# Changing a minibinder against a Calothrix DUF2262 protein

The target is a DUF2262 domain-containing protein from Calothrix.

Target sequence: MNEQTIYDQILGELTWNDDDECWVSQVQFNLEHRVNITVDPEDDETGAIILMARQYFVKLQNQEEMHIRRCIAEELLANYNDNWNKGENISIHQFIDMIKLEDIVFYANGMIQLFYHDGDLFAGHCIVASIDGQGVYQGAALLS

Starting binder sequence: MSEYMEQLRRLGEVVAEGDRRGGLDYDAALAIVPDPEELRDKLRIVKHAKQYMRRKGYRPKIVDAAPFDPADELQPLP

Every structure and binding outcome here comes from computation, and none has been measured.

## 1. I45A

The starting binder is the first template. Its I45, in helix 3, rests against target Y107, M111 and Q113. What happens when it shrinks to alanine?

Prediction: Affinity increases, and this variant becomes the template. A45 gives up those contacts and makes a backbone hydrogen bond to target Q113. A smaller side chain may let the helix sit closer.

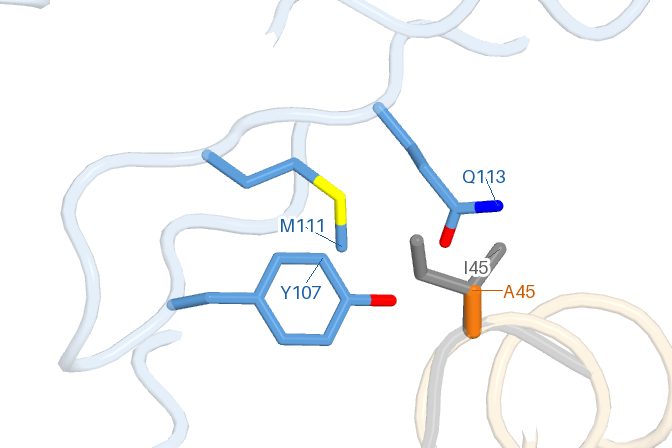
I45A beside target Y107, M111 and Q113, with the old side chain gray, the new one orange and target residues blue. In every panel, a dashed line is a polar contact in that particular model; the text goes by what most predictions agree on, which may be fewer bonds.

## 2. Y52F

Binder Y52, in helix 3, hydrogen-bonds to target E102 and lies against D103, F115, C126 and L143. Does its hydroxyl matter?

Prediction: Affinity decreases sharply. F52 loses target E102 and L143, the pose shifts, and binder A45 loses its hydrogen bond. The hydroxyl probably anchors the ring in place.

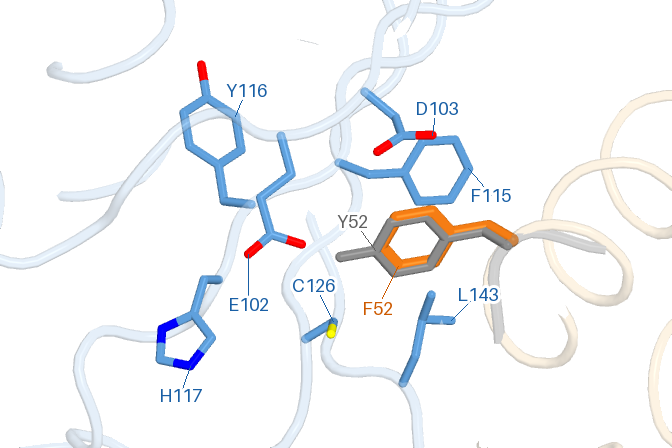
Y52F with target E102, D103, F115, C126 and L143.

## 3. Y52F+M53L

Next to Y52, binder M53 touches target L143 and S144. What if leucine there accompanies the phenylalanine?

Prediction: Again there is a large decrease in affinity. L53 touches target C126 and L143, but F52 still cannot bond to E102. Leucine does not appear to compensate for the missing hydroxyl.

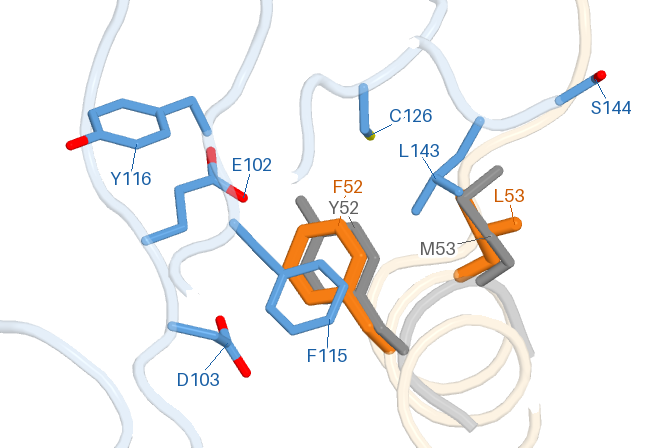
Y52F+M53L with target E102, F115, C126 and L143.

## 4. K47P+L74Q

Binder K47, in helix 3, hydrogen-bonds to the backbone of target D20, while loop residue L74 touches target G124, H125 and S144. How do proline and glutamine fare?

Prediction: Affinity decreases greatly, and the binder cannot be placed reliably. Proline may distort the helix and glutamine may weaken a nonpolar contact, but their effects cannot be separated.

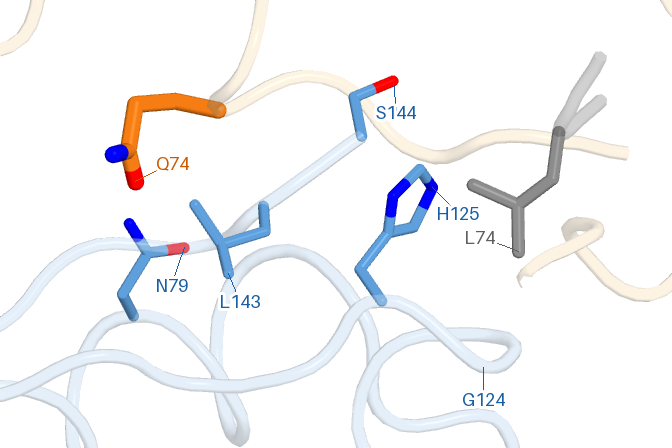
L74Q, laid onto the template's pose, near target G124, H125 and S144.

## 5. K61H

Binder K61, in the strand, touches target S144 and pairs with it backbone to backbone. What does histidine do here?

Prediction: Affinity is about the same, so the template stays. H61 keeps both interactions, as expected of a pairing made by the main chain.

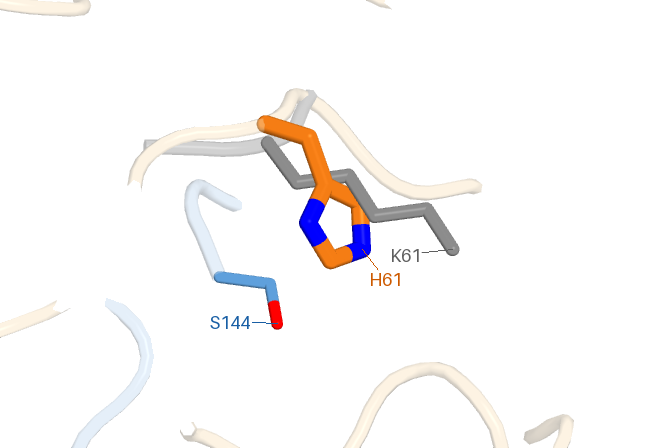
K61H beside target S144.

## 6. M5Y+K47R

Binder M5, in helix 1, covers target G139, A140 and A141, and K47 bonds to the target D20 backbone. What comes of enlarging both?

Prediction: Affinity hardly moves. Y5 extends to target V128, A129 and S130, hydrogen-bonding to the last. R47 has no lasting contact, and binder A45 loses its hydrogen bond, so gains and losses may cancel.

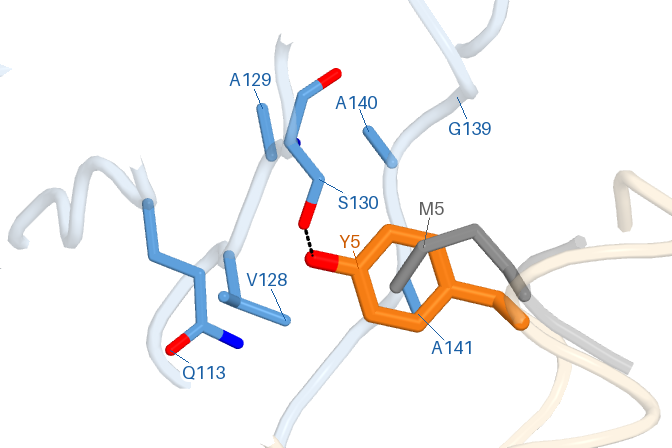
M5Y with target V128, S130 and G139 to A141.

## 7. K61R+F68Y

Binder K61 pairs with target S144, and loop residue F68 leans on target W84 and H125. Do two conservative changes make a difference?

Prediction: Affinity is essentially unchanged. R61 preserves the pairing. Y68 keeps target W84 but leaves H125, while binder P67 gains contact with target N83.

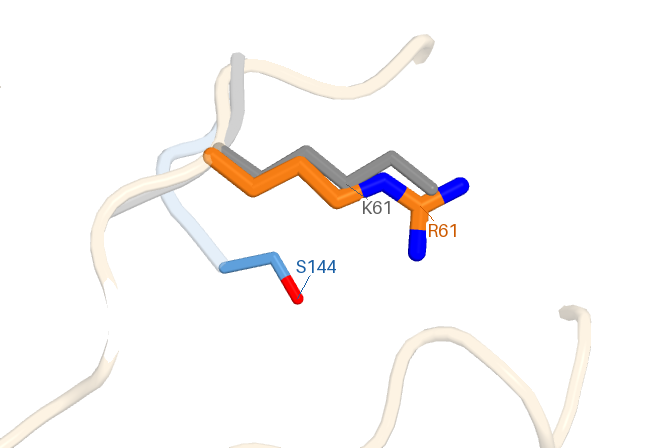
K61R beside target S144.

## 8. I62M+F68L

Binder I62, in the strand, touches target L143, and F68 meets target W84 and H125. What follows from methionine and leucine?

Prediction: Affinity stays level. M62 pairs with the backbone of target S144. L68 moves to target H125, L142 and S144, and binder P70 takes up W84. This loop seems able to rearrange without needing a ring at 68.

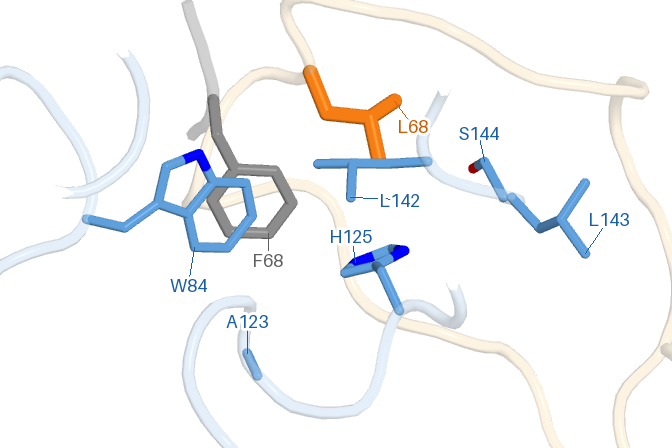
F68L with target W84, H125, L142 and S144.

## 9. Y52L

Binder Y52 combines a hydrogen bond to target E102 with packing around target F115. Can leucine take its place?

Prediction: A steep decrease in affinity follows. L52 retains target D103 and F115 but loses E102, C126 and L143. Leucine apparently lacks the reach as well as the hydroxyl.

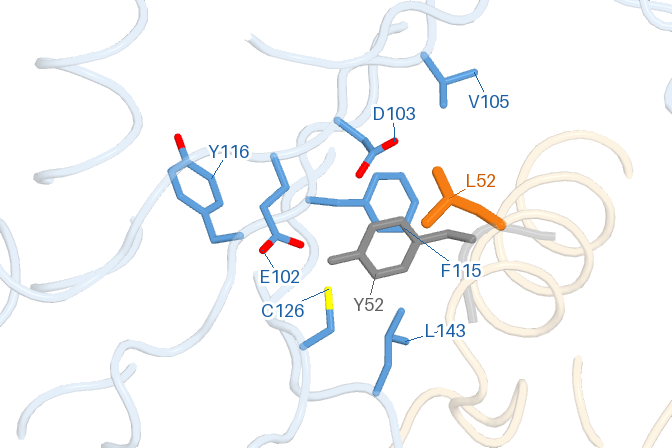
Y52L with target E102, D103, F115, C126 and L143.

## 10. Y52R+F68K

Binder Y52 sits by the acidic target pair E102 and D103, and F68 by target W84 and H125. What if both rings become positive side chains?

Prediction: Affinity decreases heavily. R52 forms salt bridges with both acids but loses target L143, and binder R55 loses its own bridge to D103. K68 only grazes target N83. Either change could contribute, but charge pairing does not seem to replace tyrosine's fit.

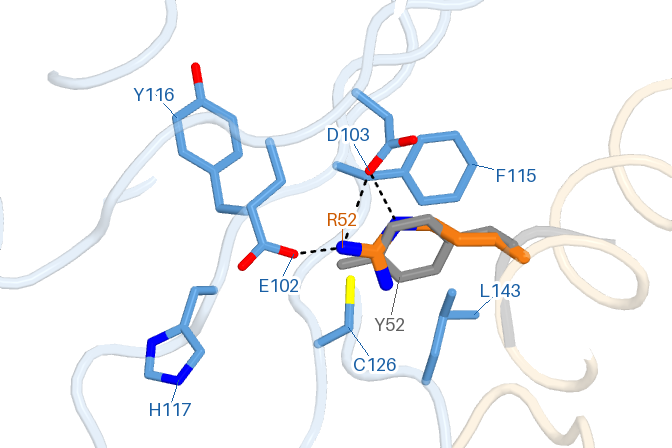
Y52R with target E102, D103, F115 and L143.

## 11. S2T+D41Y

Binder S2 hydrogen-bonds to the backbone of target Q138. Binder D41, in helix 3, bonds to target N109 and lies near the like charge of E42. How do threonine and tyrosine compare?

Prediction: Affinity increases, and both changes enter the template. T2 keeps the bond and adds packing against Q138. Y41 spreads over target E42, Y107, A108, N109 and M111. Relief of charge repulsion and broader packing are plausible reasons, though neither change is tried alone.

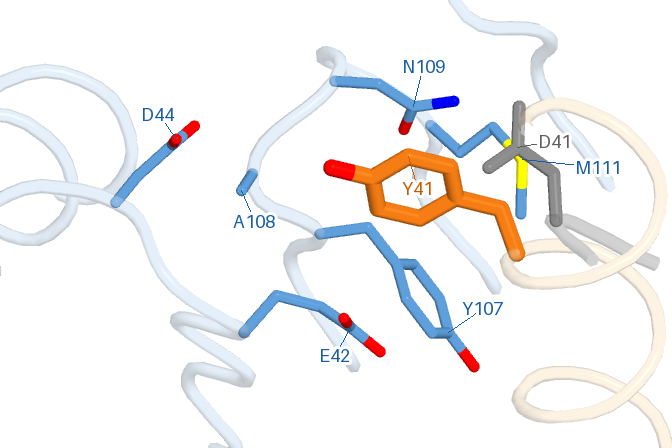
D41Y with target E42, Y107, A108, N109 and M111.

## 12. P60L+D69S

Two binder loop residues lie at the fringe, P60 brushing target S144 and D69 brushing target W84. What is the effect of replacing them?

Prediction: The pair increases affinity and is carried forward. L60 only skims target L143 and S144, and S69 has no persistent partner. Elsewhere, binder K47 regains its bond to target D20, while Y41 leaves target E42. The contacts offer no clear explanation.

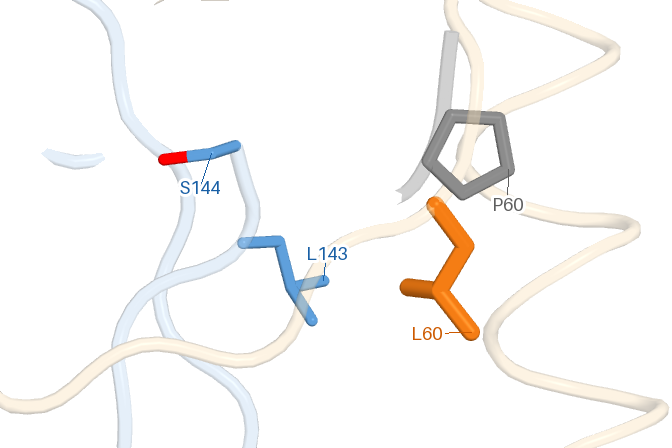
P60L near target L143 and S144.

## 13. K47E+D64E

Binder K47 touches target D20 and bonds to its backbone, while binder D64 lightly meets target L142. What happens with glutamate at both?

Prediction: Affinity shows no clear change, and the template stands. E47 has no stable contact. E64 pairs with the backbone of target L142 as binder V63 lets go of it. The bond from K47 appears dispensable.

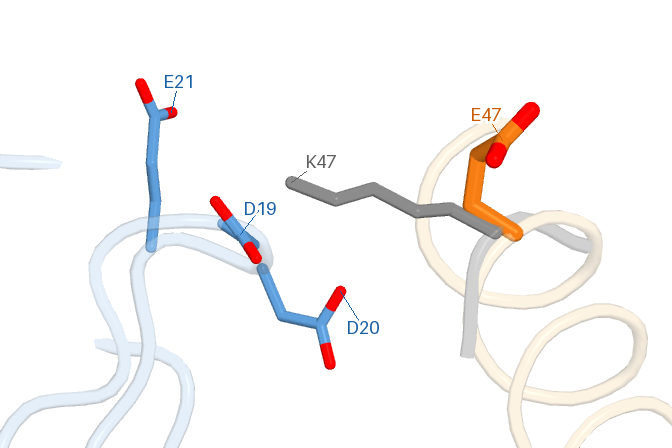
K47E near target D19, D20 and E21.

## 14. Y41K+A49G

In helix 3, binder Y41 lies on target Y107, A108 and N109, and A49 on target F115. How does the helix respond to lysine and glycine?

Prediction: Affinity decreases by a wide margin. K41 scarcely reaches target N109, and G49 scarcely reaches F115. Lost packing at either site may be responsible, and glycine could also loosen the helix.

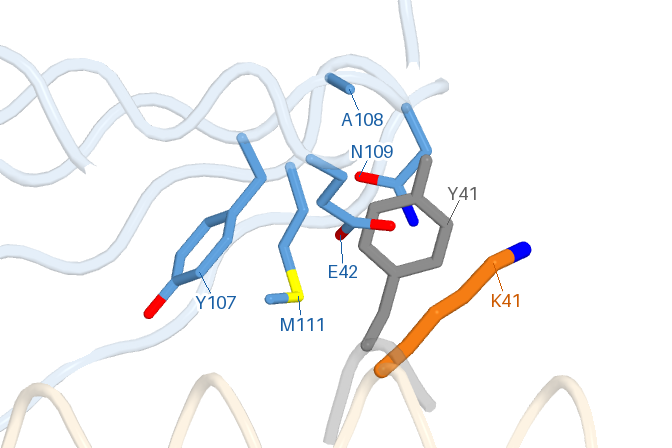
Y41K with target E42, Y107, A108 and N109.

## 15. M5S+K56D

Binder M5 covers target G139 to A141. Binder K56, in helix 3, forms a salt bridge with target E102 and touches C126. What do serine and aspartate bring?

Prediction: They bring a large decrease in affinity. S5 keeps only faint contact with target A140 and A141, D56 holds none, and the pose shifts. Both reduced packing and a negative charge near E102 are possible causes.

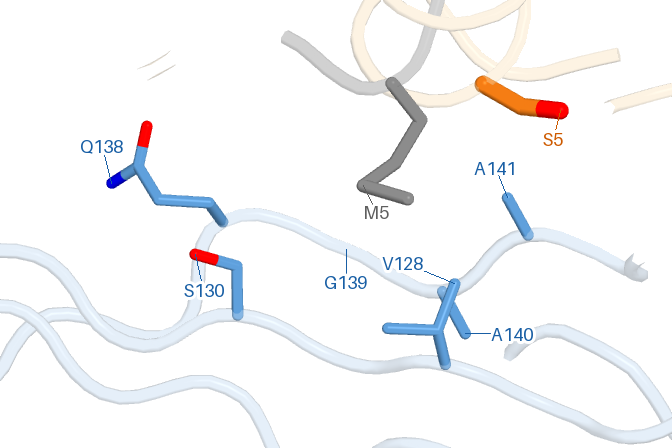
M5S with target G139, A140 and A141.

## 16. I62V+A65Y

Binder I62 now just grazes target A141 to L143. Loop residue A65 makes backbone hydrogen bonds to target N79 and W84 and touches N79 and L142. Is there room for tyrosine, alongside valine at 62?

Prediction: Affinity remains comparable. V62 pairs with the backbone of target S144, and Y65 settles on target A140 instead. New contacts may offset those lost.

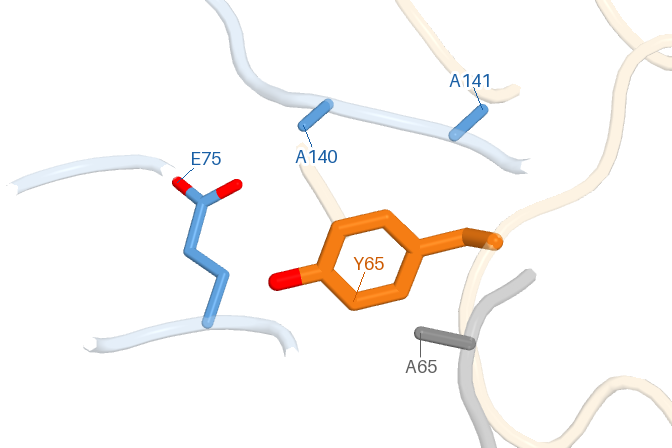
A65Y, with the template laid onto the new pose, near target E75, A140 and A141.

## 17. M1P+A45L

Binder M1 brushes target E75 and A141, and A45 makes a backbone hydrogen bond to target Q113. What results from proline at the terminus and leucine in the helix?

Prediction: Affinity decreases substantially. P1 has no regular partner. L45 touches target Y107, M111 and Q113, as isoleucine did, but the hydrogen bond disappears and binder Y41 loses Y107. Crowding at 45 would fit variant 1, although M1P may contribute.

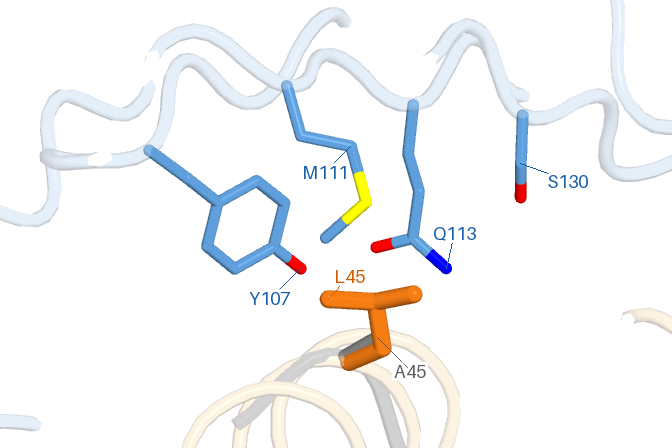
A45L with target Y107, M111 and Q113.

## 18. R55N+A65Q

Binder R55, in helix 3, forms a salt bridge with target D103, and A65 bonds to target N79 and W84. How do two neutral amides perform?

Prediction: Affinity decreases. N55 loses hold of the target, and Q65 only skims target N79 and N83. Since variant 16 tolerates losing the A65 bonds, the missing salt bridge is the likelier cause, though it is not isolated.

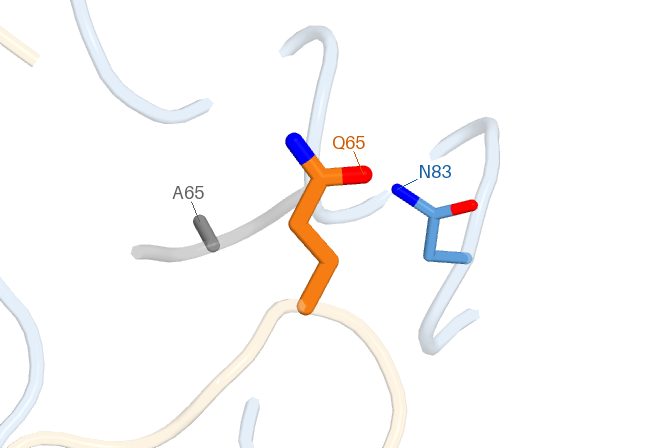
A65Q, with the template laid onto the new pose, near target N83.

## 19. K61E+P67S

Binder K61 pairs with target S144, and loop residue P67 grazes target N83. Does it matter if one reverses charge and the other becomes serine?

Prediction: Affinity is much as before, and the template is kept. E61 maintains the backbone pairing, and S67 has no consistent contact. Side-chain charge seems unimportant at 61.

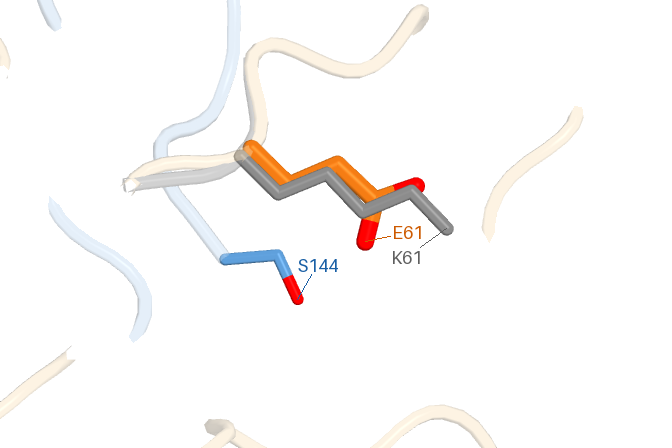
K61E beside target S144.

## What do the predictions favor?

The best design is variant 12, which carries S2T+D41Y+I45A+P60L+D69S and has far higher predicted affinity than the start.

Final binder sequence: MTEYMEQLRRLGEVVAEGDRRGGLDYDAALAIVPDPEELRYKLRAVKHAKQYMRRKGYRLKIVDAAPFSPADELQPLP

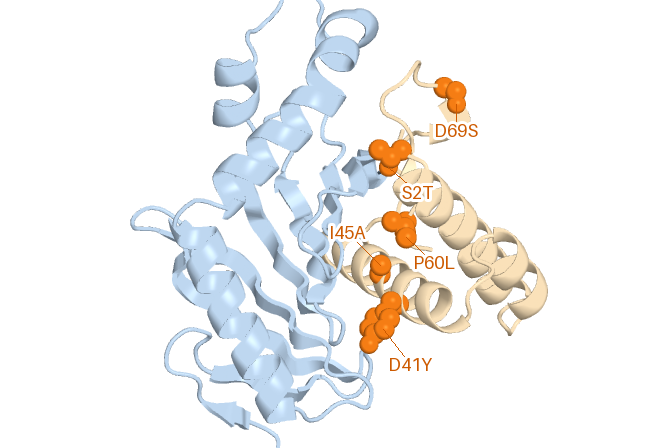
The final complex, with the target pale blue, the binder pale orange and side chains that differ from the start as orange spheres.

The predictions favor a binder whose helix 3 sits close against the target's strands. The clearest preferences are tyrosine at binder 52, reaching both target E102 and the F115 and L143 patch, and small alanine at 45, beside target Q113. With less certainty, because the changes come in pairs, they favor tyrosine at 41 over target Y107 to N109, alanine at 49 against target F115, and positive side chains at 55 and 56 facing target D103 and E102. Binder R40, R44, H48 and Q51 also engage target acids, but are never varied.

On the flanks, binder position 5 seems to suit a large side chain over target G139 to A141, with T2 holding target Q138. The binder's strand pairs with target L142 and S144 through its backbone, and position 61 accepts either charge. Position 68 tolerates aromatic or aliphatic side chains.

The predictions argue against replacing Y52 or enlarging A45. They also suggest avoiding proline or glycine within helix 3, and acidic side chains at binder 41 and 56, where the target is already negative.